Designing a minibinder against YigP

The target is protein YigP, clustered with ubiquinone biosynthetic genes, from Gammaproteobacteria.

Target sequence: MPFTPLVTAGIETALNTFLWRDKALKPARQRLLGKVLRVQLQDFATPVVLVFSERQVDVLSAWDGEADCTVITRLSVLPKLRNRQQLTALIRSGDLEVQGDLQVVQNMSPCATWQSLIPLNCWRPIPGDIVGRRRR

Starting binder sequence: MKYSEKELRYNRNFRDFVREAGKRGFDASILSLEFALFALRPEAFPPKKRRILEEIYREFEKFRERREREEQ

Predicted complex (target, then binder):
Amino acid sequence: MPFTPLVTAGIETALNTFLWRDKALKPARQRLLGKVLRVQLQDFATPVVLVFSERQVDVLSAWDGEADCTVITRLSVLPKLRNRQQLTALIRSGDLEVQGDLQVVQNMSPCATWQSLIPLNCWRPIPGDIVGRRRR
Amino acid sequence: MKYSEKELRYNRNFRDFVREAGKRGFDASILSLEFALFALRPEAFPPKKRRILEEIYREFEKFRERREREEQ
Repeated sequence: MPFTPLVTAGIETALNTFLWRDKALKPARQRLLGKVLRVQLQDFATPVVLVFSERQVDVLSAWDGEADCTVITRLSVLPKLRNRQQLTALIRSGDLEVQGDLQVVQNMSPCATWQSLIPLNCWRPIPGDIVGRRRR
Repeated sequence: MKYSEKELRYNRNFRDFVREAGKRGFDASILSLEFALFALRPEAFPPKKRRILEEIYREFEKFRERREREEQ
């Protein structure tokens, strides 16, 4: 369906805009250079594959090569990855599975801070403050 | 490389569209993230916001169609 291309296109554009706008993220970009990160969200059938190169990150739904790291998780878990201490806890609880090079996931922590700009209701099932009244 | 040429072209067109929207005052990072989330979970957006995003999406599709004709 047309939504899969929009998902990867939107993620790619956001990541490239964010990663190259903030000079503080250059070390993270350099540590990720040449890596392939596959993210499998159990909420959806299609993976999101990040391919890191010197000039940009490509975000794709189809990648026939090997991934240096595969992360299997749910969409609701992604906001919790902003804290490195939580990564170990999420792996132990089974909320996050990492296959391959764990350093790739660890190097993504600085790059994931842009998620705070996303409306929180997309990370939760139901907003709790709208009860029996119109929104406006 | 084991990737789709269609995806690469689609992503390039979207990037260029968002860059043009940035000249009009839209925040490229926020707009791009909102579209990704809208594609994943349209029900998570208030009806008014959904309508705005759908309108912008129609403009992107027009932009993409023009770009693809020019590439022929």

Every structure and effect described here comes from a computed prediction, and none has been measured.

Trial 1. Engineered into the starting design, F14L/S29N loosens predicted binding. In the binder's first helix, F14 lies across the target's L6, A9, G10 and T13, whereas the smaller leucine reaches only L6 and A9. In the second helix, N29 still touches the target's T17 but lacks the serine's hydrogen bond to R21. The pose shifts, and binder K2 loses its backbone hydrogen bond to target D64. Either mutation could be responsible, and the starting design remains the current lead.

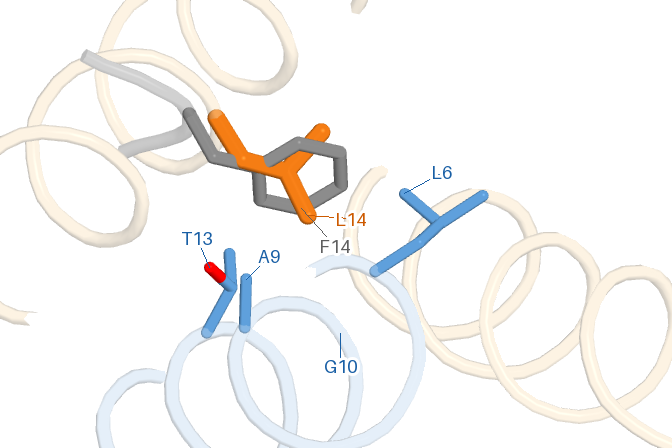
F14L is shown with target L6, A9, G10 and T13, with the old side chain in gray, the new one in orange and target residues in blue. Throughout, dashed lines are the polar contacts of just the one model drawn; the text goes by what most predictions agree on, which may be fewer bonds.

Trial 2. The N11F variant shows far poorer predicted binding. N11, in the binder's first helix, rests against the target's A9 and E12 and hydrogen bonds to both E12 and the backbone of V59. Phenylalanine is bulkier and its ring can make neither bond, which plausibly explains why the variant finds no reliable placement. N11 stays.

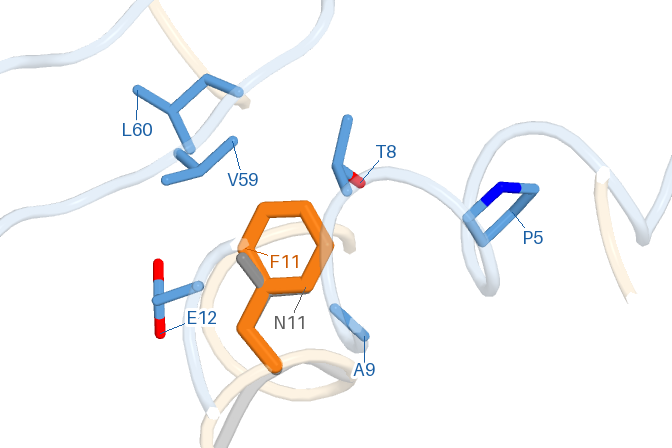
N11F is laid onto the earlier pose, near target A9, E12 and V59.

Trial 3. Summed up briefly, the prediction for Y10Q/N11Q is much worse, again without a trustworthy pose. Binder Y10 normally covers the target's P5 and A9, a nonpolar patch that should suit a ring better than an amide. At position 11, glutamine keeps asparagine's chemistry but may reach too far for the same hydrogen bonds. The two effects cannot be separated, and neither mutation is kept.

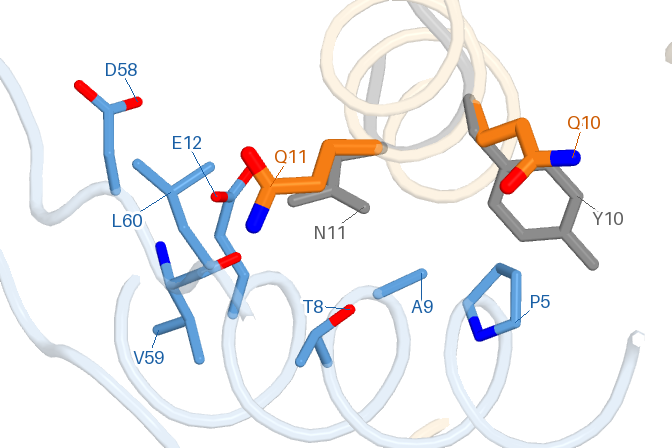
Y10Q/N11Q is laid onto the earlier pose, near target P5, A9, E12 and V59.

Trial 4. E7Q renders the binder less potent in the prediction. E7, in the first helix, lies against the target's L60 and S61 and hydrogen bonds to the S61 side chain and the backbone of S61 and A62. Glutamine still touches L60 but trades those bonds for one to target T8. The likely lesson is that this loop prefers a carboxylate, whose oxygens can both accept hydrogen bonds. The current lead keeps E7.

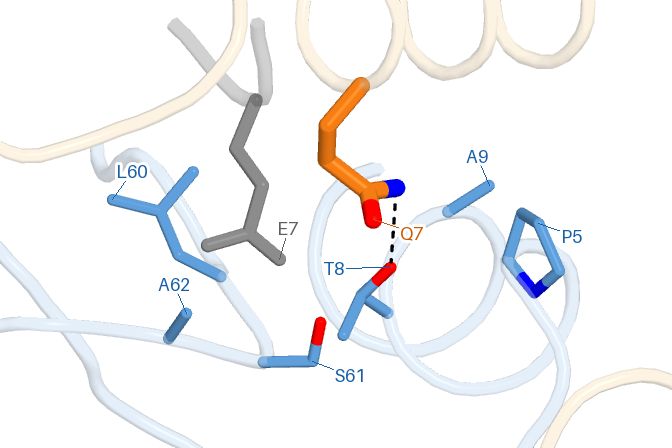
E7Q is shown with target T8, L60, S61 and A62.

Trial 5. For F14N/I30V, the computed verdict is strongly destabilizing for binding, and no dependable pose emerges. Asparagine replaces the binder's broad ring over target L6, A9, G10 and T13 with a small polar group. Binder I30 has no consistent target contact, so position 14 is the likelier cause, although an effect of V30 on the fold cannot be excluded. Both mutations are dropped.

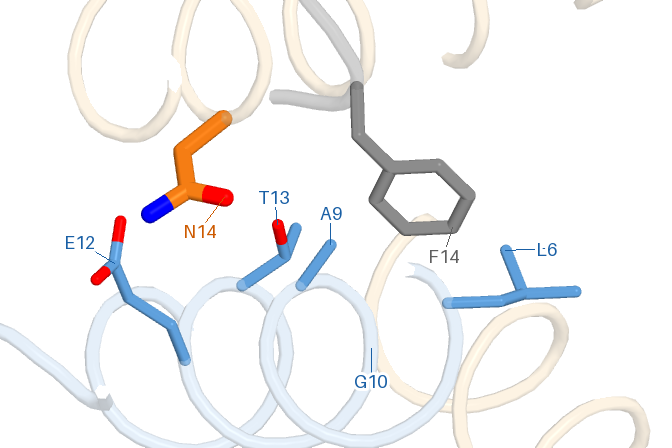
F14N is laid onto the earlier pose, near target L6, A9, G10 and T13.

Trial 6. For the M1A variant, the interface is predicted to bind better. The methionine at the binder's N-terminus makes no lasting contact, and the alanine only grazes target D64. Elsewhere, binder F26 gains contact with target D129, while binder Y3 loses contact with target L60. These changes do not clearly explain the gain. M1A enters the current lead.

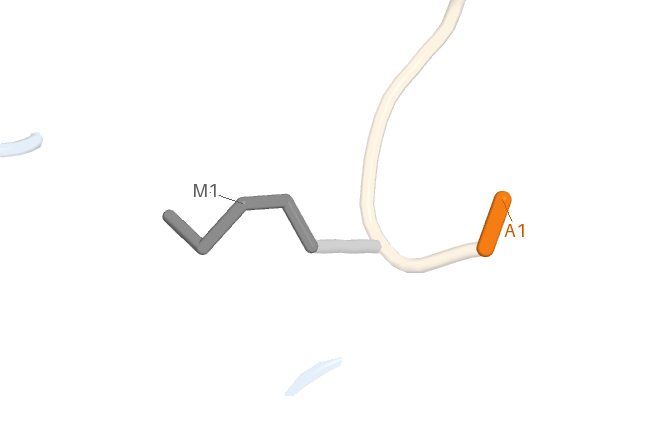
M1A is shown with the old binder laid onto the new pose and no target residue close enough to draw.

Trial 7. Introduced into the current lead, A1S/E7Q/L8Y/R15N weakens predicted binding. As in trial 4, binder Q7 keeps target T8 and L60 but gives up the bonds to S61 and A62. The binder's positions 1 and 15 remain marginal, and Y8 loses leucine's light touch on target D58 and L60. Binder F26 also leaves target P127 and D129, and binder K49 loses a hydrogen bond to the target's R124 backbone. E7Q is a reasonable suspect because it hurts alone. Nothing is carried forward.

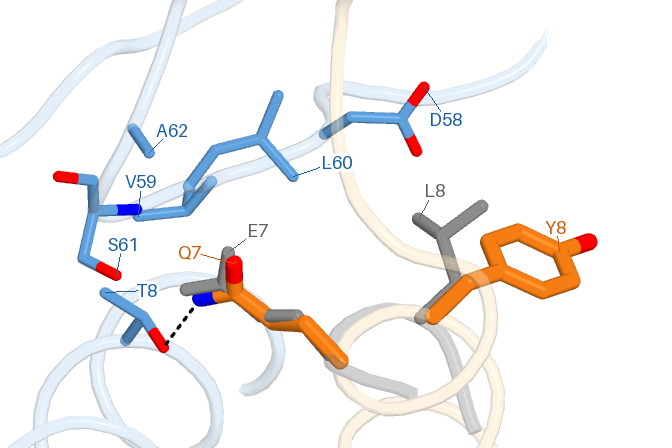
E7Q and L8Y are shown with target T8, D58, L60, S61 and A62.

Trial 8. The S29G/Y57F variant shows better predicted binding. Binder S29, at this stage touching target F18 and hydrogen bonded to R21, becomes a glycine that only brushes A14, T17, F18 and R21. In the binder's third helix, F57 meets target L6 just as tyrosine does, and binder F26 loses target D129. Removing the serine side chain may let the helices settle together, or the more hydrophobic ring may suit its surroundings, but the contacts establish neither. Both mutations join the current lead.

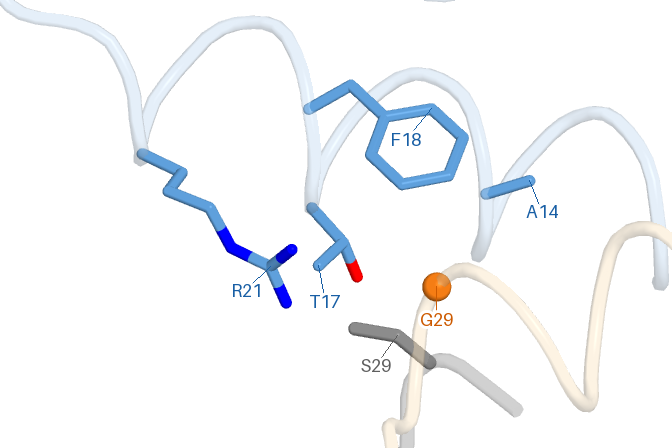
S29G is shown with target A14, T17, F18 and R21.

Trial 9. In a word, the prediction for K49R is neutral. The lysine, in the binder's third helix, just skims target C122, and the arginine makes no persistent contact. Exchanging positive side chains at the edge of the interface appears to matter little, and the current lead keeps K49.

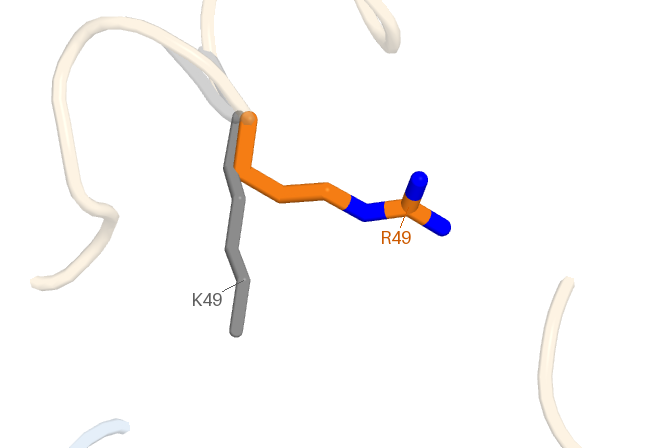
K49R is shown with the old binder laid onto the new pose and no target residue close enough to draw.

Trial 10. L33I/A36T/L37I/I56L makes the binder more potent in the prediction. The pose shifts, and the second helix engages differently. Binder L33 only grazes target G10 and A14, but I33 nestles among the hydrophobic F18, W114, L117 and I118. Binder T36 exchanges alanine's contact with target G10 and I11 for a hydrogen bond to the I11 backbone. Binder I37 reaches target C122, while position 56 stays clear of the target.

Beyond the mutated sites, binder R41 gains contact with target C122 and a bond to its backbone, binder Y10 gains target L6, and binder S32 loses target G10. The branched side chains may fit this surface better, though no single mutation can take the credit. All four enter the current lead.

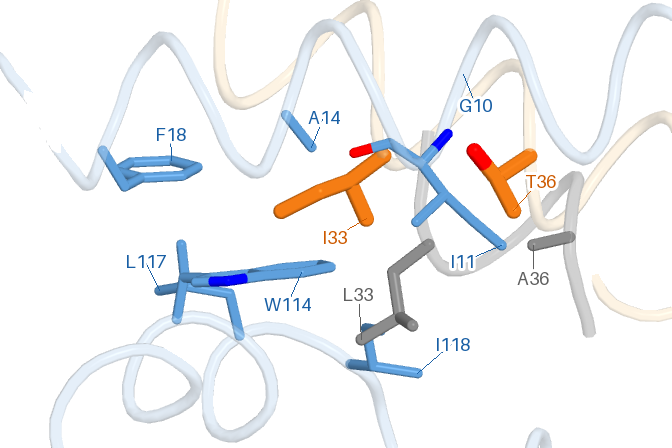
L33I and A36T are shown with target I11, F18, W114, L117 and I118.

Trial 11. With A1M/I33L/T36A/R41D, the computed verdict is destabilizing for binding. Three mutations restore starting residues. Binder M1 remains marginal, L33 touches target A14, F18 and I118 but loses W114 and L117, and A36 cannot bond to the target's I11 backbone. Meanwhile R41, in the loop after the binder's second helix, hydrogen bonds to the backbone of target N121, C122, R124 and P125, and aspartate loses that whole network. New contacts from binder S32 and A39 to target G10 and V7 apparently do not compensate. The current lead stands.

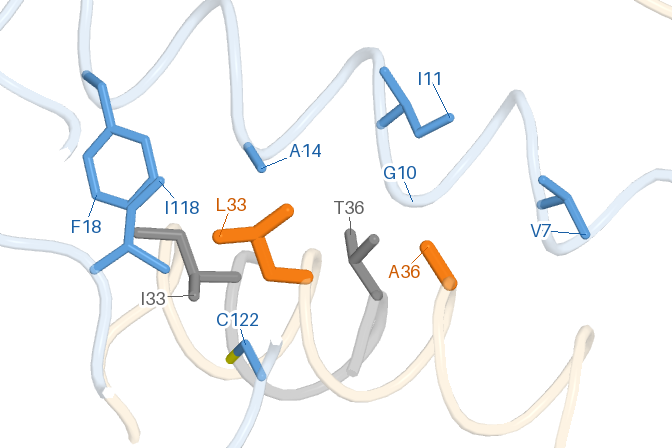
I33L and T36A are shown with target G10, I11, A14, F18 and I118.

Trial 12. For N11V/A28K/F35Y/E43K, the interface is predicted to bind far worse, and the binder takes a different pose. Binder V11 touches target P5 and has none of asparagine's bonds to E12 and V59. Binder K43 gives up glutamate's salt bridge to target R124, K28 loses alanine's faint contact with target T17, and Y35 retains target L6. Losing N11 fits the earlier results, although the charge reversal at 43 may contribute. None of these is kept.

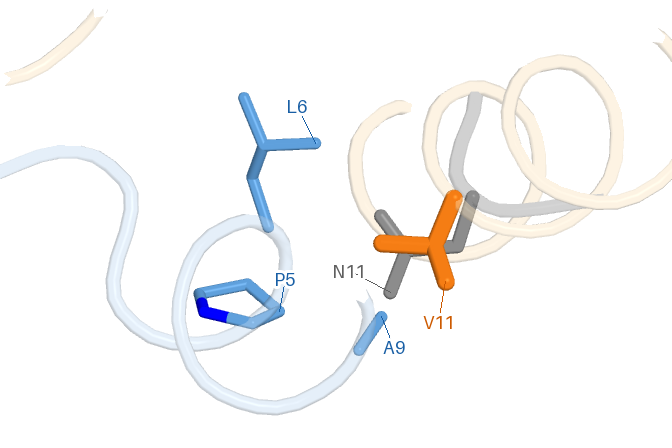
N11V is shown with target P5, L6 and A9, with the old binder laid onto the new pose.

Trial 13. Built into the current lead, A1I/E7Q/N11E/R41H greatly loosens predicted binding. Binder Q7 leaves the target's S61 and A62 for P5. Binder E11 bonds to target T8 instead of E12 and V59, perhaps partly because E12 shares its charge. Binder H41 touches target L75 without arginine's backbone bonds, and I1 merely brushes target S61 and A62. As the pose shifts, binder K2 loses target W63, D64 and G65. With several polar anchors gone together, the blame cannot be divided, and the variant is set aside.

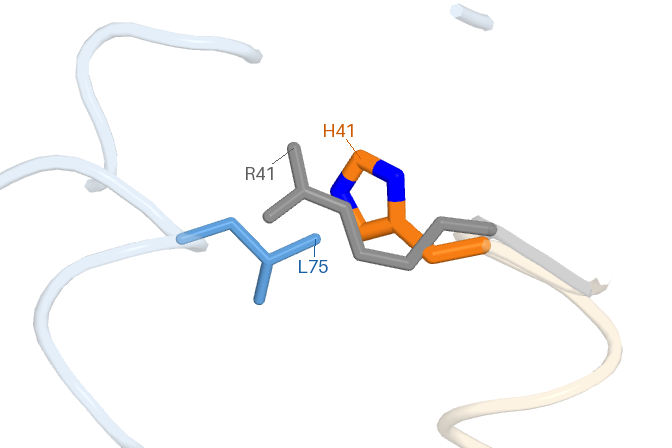
R41H is shown with target L75, with the old binder laid onto the new pose.

Trial 14. The Y10L/R41K variant shows much poorer predicted binding. Binder Y10 spans target P5, L6 and A9, but leucine reaches only P5. Binder K41 keeps the positive charge yet bonds only to the target's N121 backbone, suggesting that arginine's broad guanidinium group supplies more than charge. Binder F35 also loses target L6, while T36 gains target V7. Either mutation could account for the drop, and the current lead is unchanged.

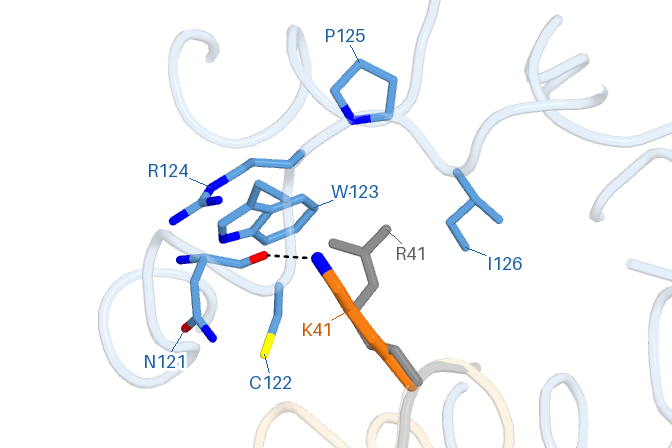
R41K is shown with target N121, C122, R124 and P125.

Trial 15. The one-word prediction for D27V is worse. D27, in the loop before the binder's second helix, forms a salt bridge with target R21. Valine cannot, and only skims target V131 and G132. The pose shifts, separating binder V18 from target T13 and binder I33 from target W114, and breaking binder R41's bond to the target's C122 backbone. The salt bridge may therefore help position the rest of the interface. D27 stays.

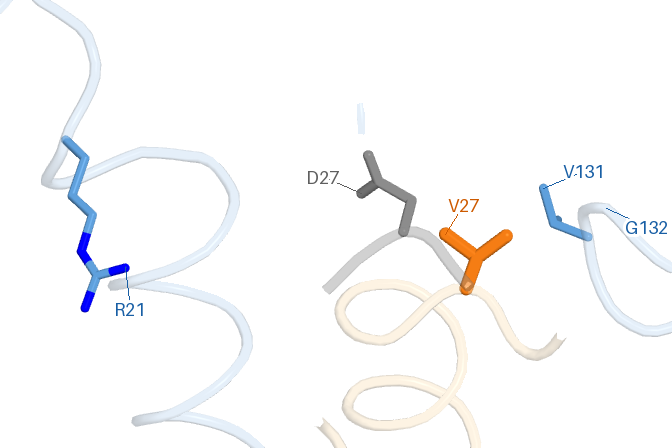
D27V is shown with target R21, V131 and G132.

Trial 16. L40Y leaves the binder neither more nor less potent in the prediction. At the end of the second helix, L40 contacts target F3, V7 and F44. Tyrosine keeps F44, exchanges the others for L75 and I126, and hydrogen bonds to the C122 backbone. Binder T36 and A39 also gain target G10 and V7. The gains and losses seem to balance, and the current lead retains L40.

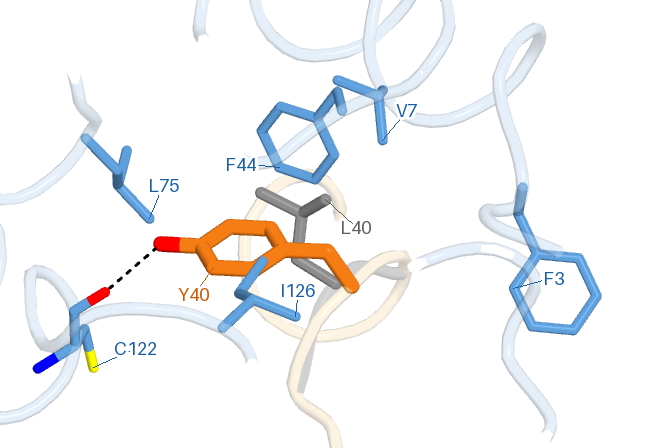
L40Y is shown with target F3, V7, F44, L75, C122 and I126.

The best design overall is the one from trial 10, carrying M1A/S29G/L33I/A36T/L37I/I56L/Y57F. It is predicted to bind far better than the start, with a confidently modelled interface.

Final binder sequence: AKYSEKELRYNRNFRDFVREAGKRGFDAGILSIEFTIFALRPEAFPPKKRRILEELFREFEKFRERREREEQ

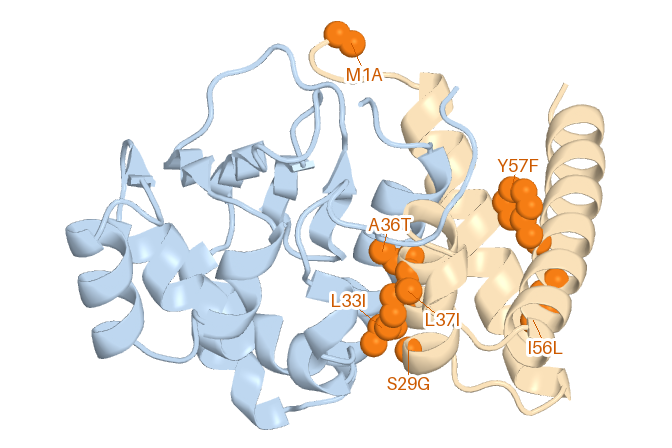
The final complex is shown with the target in pale blue, the binder in pale orange and side chains that differ from the start as orange spheres.

The predictions favor a binder that holds this target with specific polar side chains around a hydrophobic center. The clearest evidence, from single mutations, supports binder N11 bonding to target E12 and V59, binder E7 bonding to target S61 and A62, and binder D27 pairing with target R21. Binder R41 against the target's backbone from N121 to P125, and binder E43 opposite target R124, also look valuable, although they are only ever changed alongside other residues.

With the same caution about combined mutations, the predictions favor aromatic rings at binder positions 10 and 14 over the target's first helix. They also favor I33 against target F18, W114, L117 and I118, together with T36 at the target's I11 backbone and I37 at target C122. Binder G29 and F57 are favored as a pair, and alanine is preferred to methionine at position 1. Position 40 accepts leucine or tyrosine, and position 49 lysine or arginine.

The predictions argue against replacing binder N11, removing the negative charge at 7 or 27, or shrinking the rings at 10 and 14. Even similar-looking substitutions at the polar anchors, such as glutamine for E7 or lysine for R41, appear only in variants predicted to bind worse.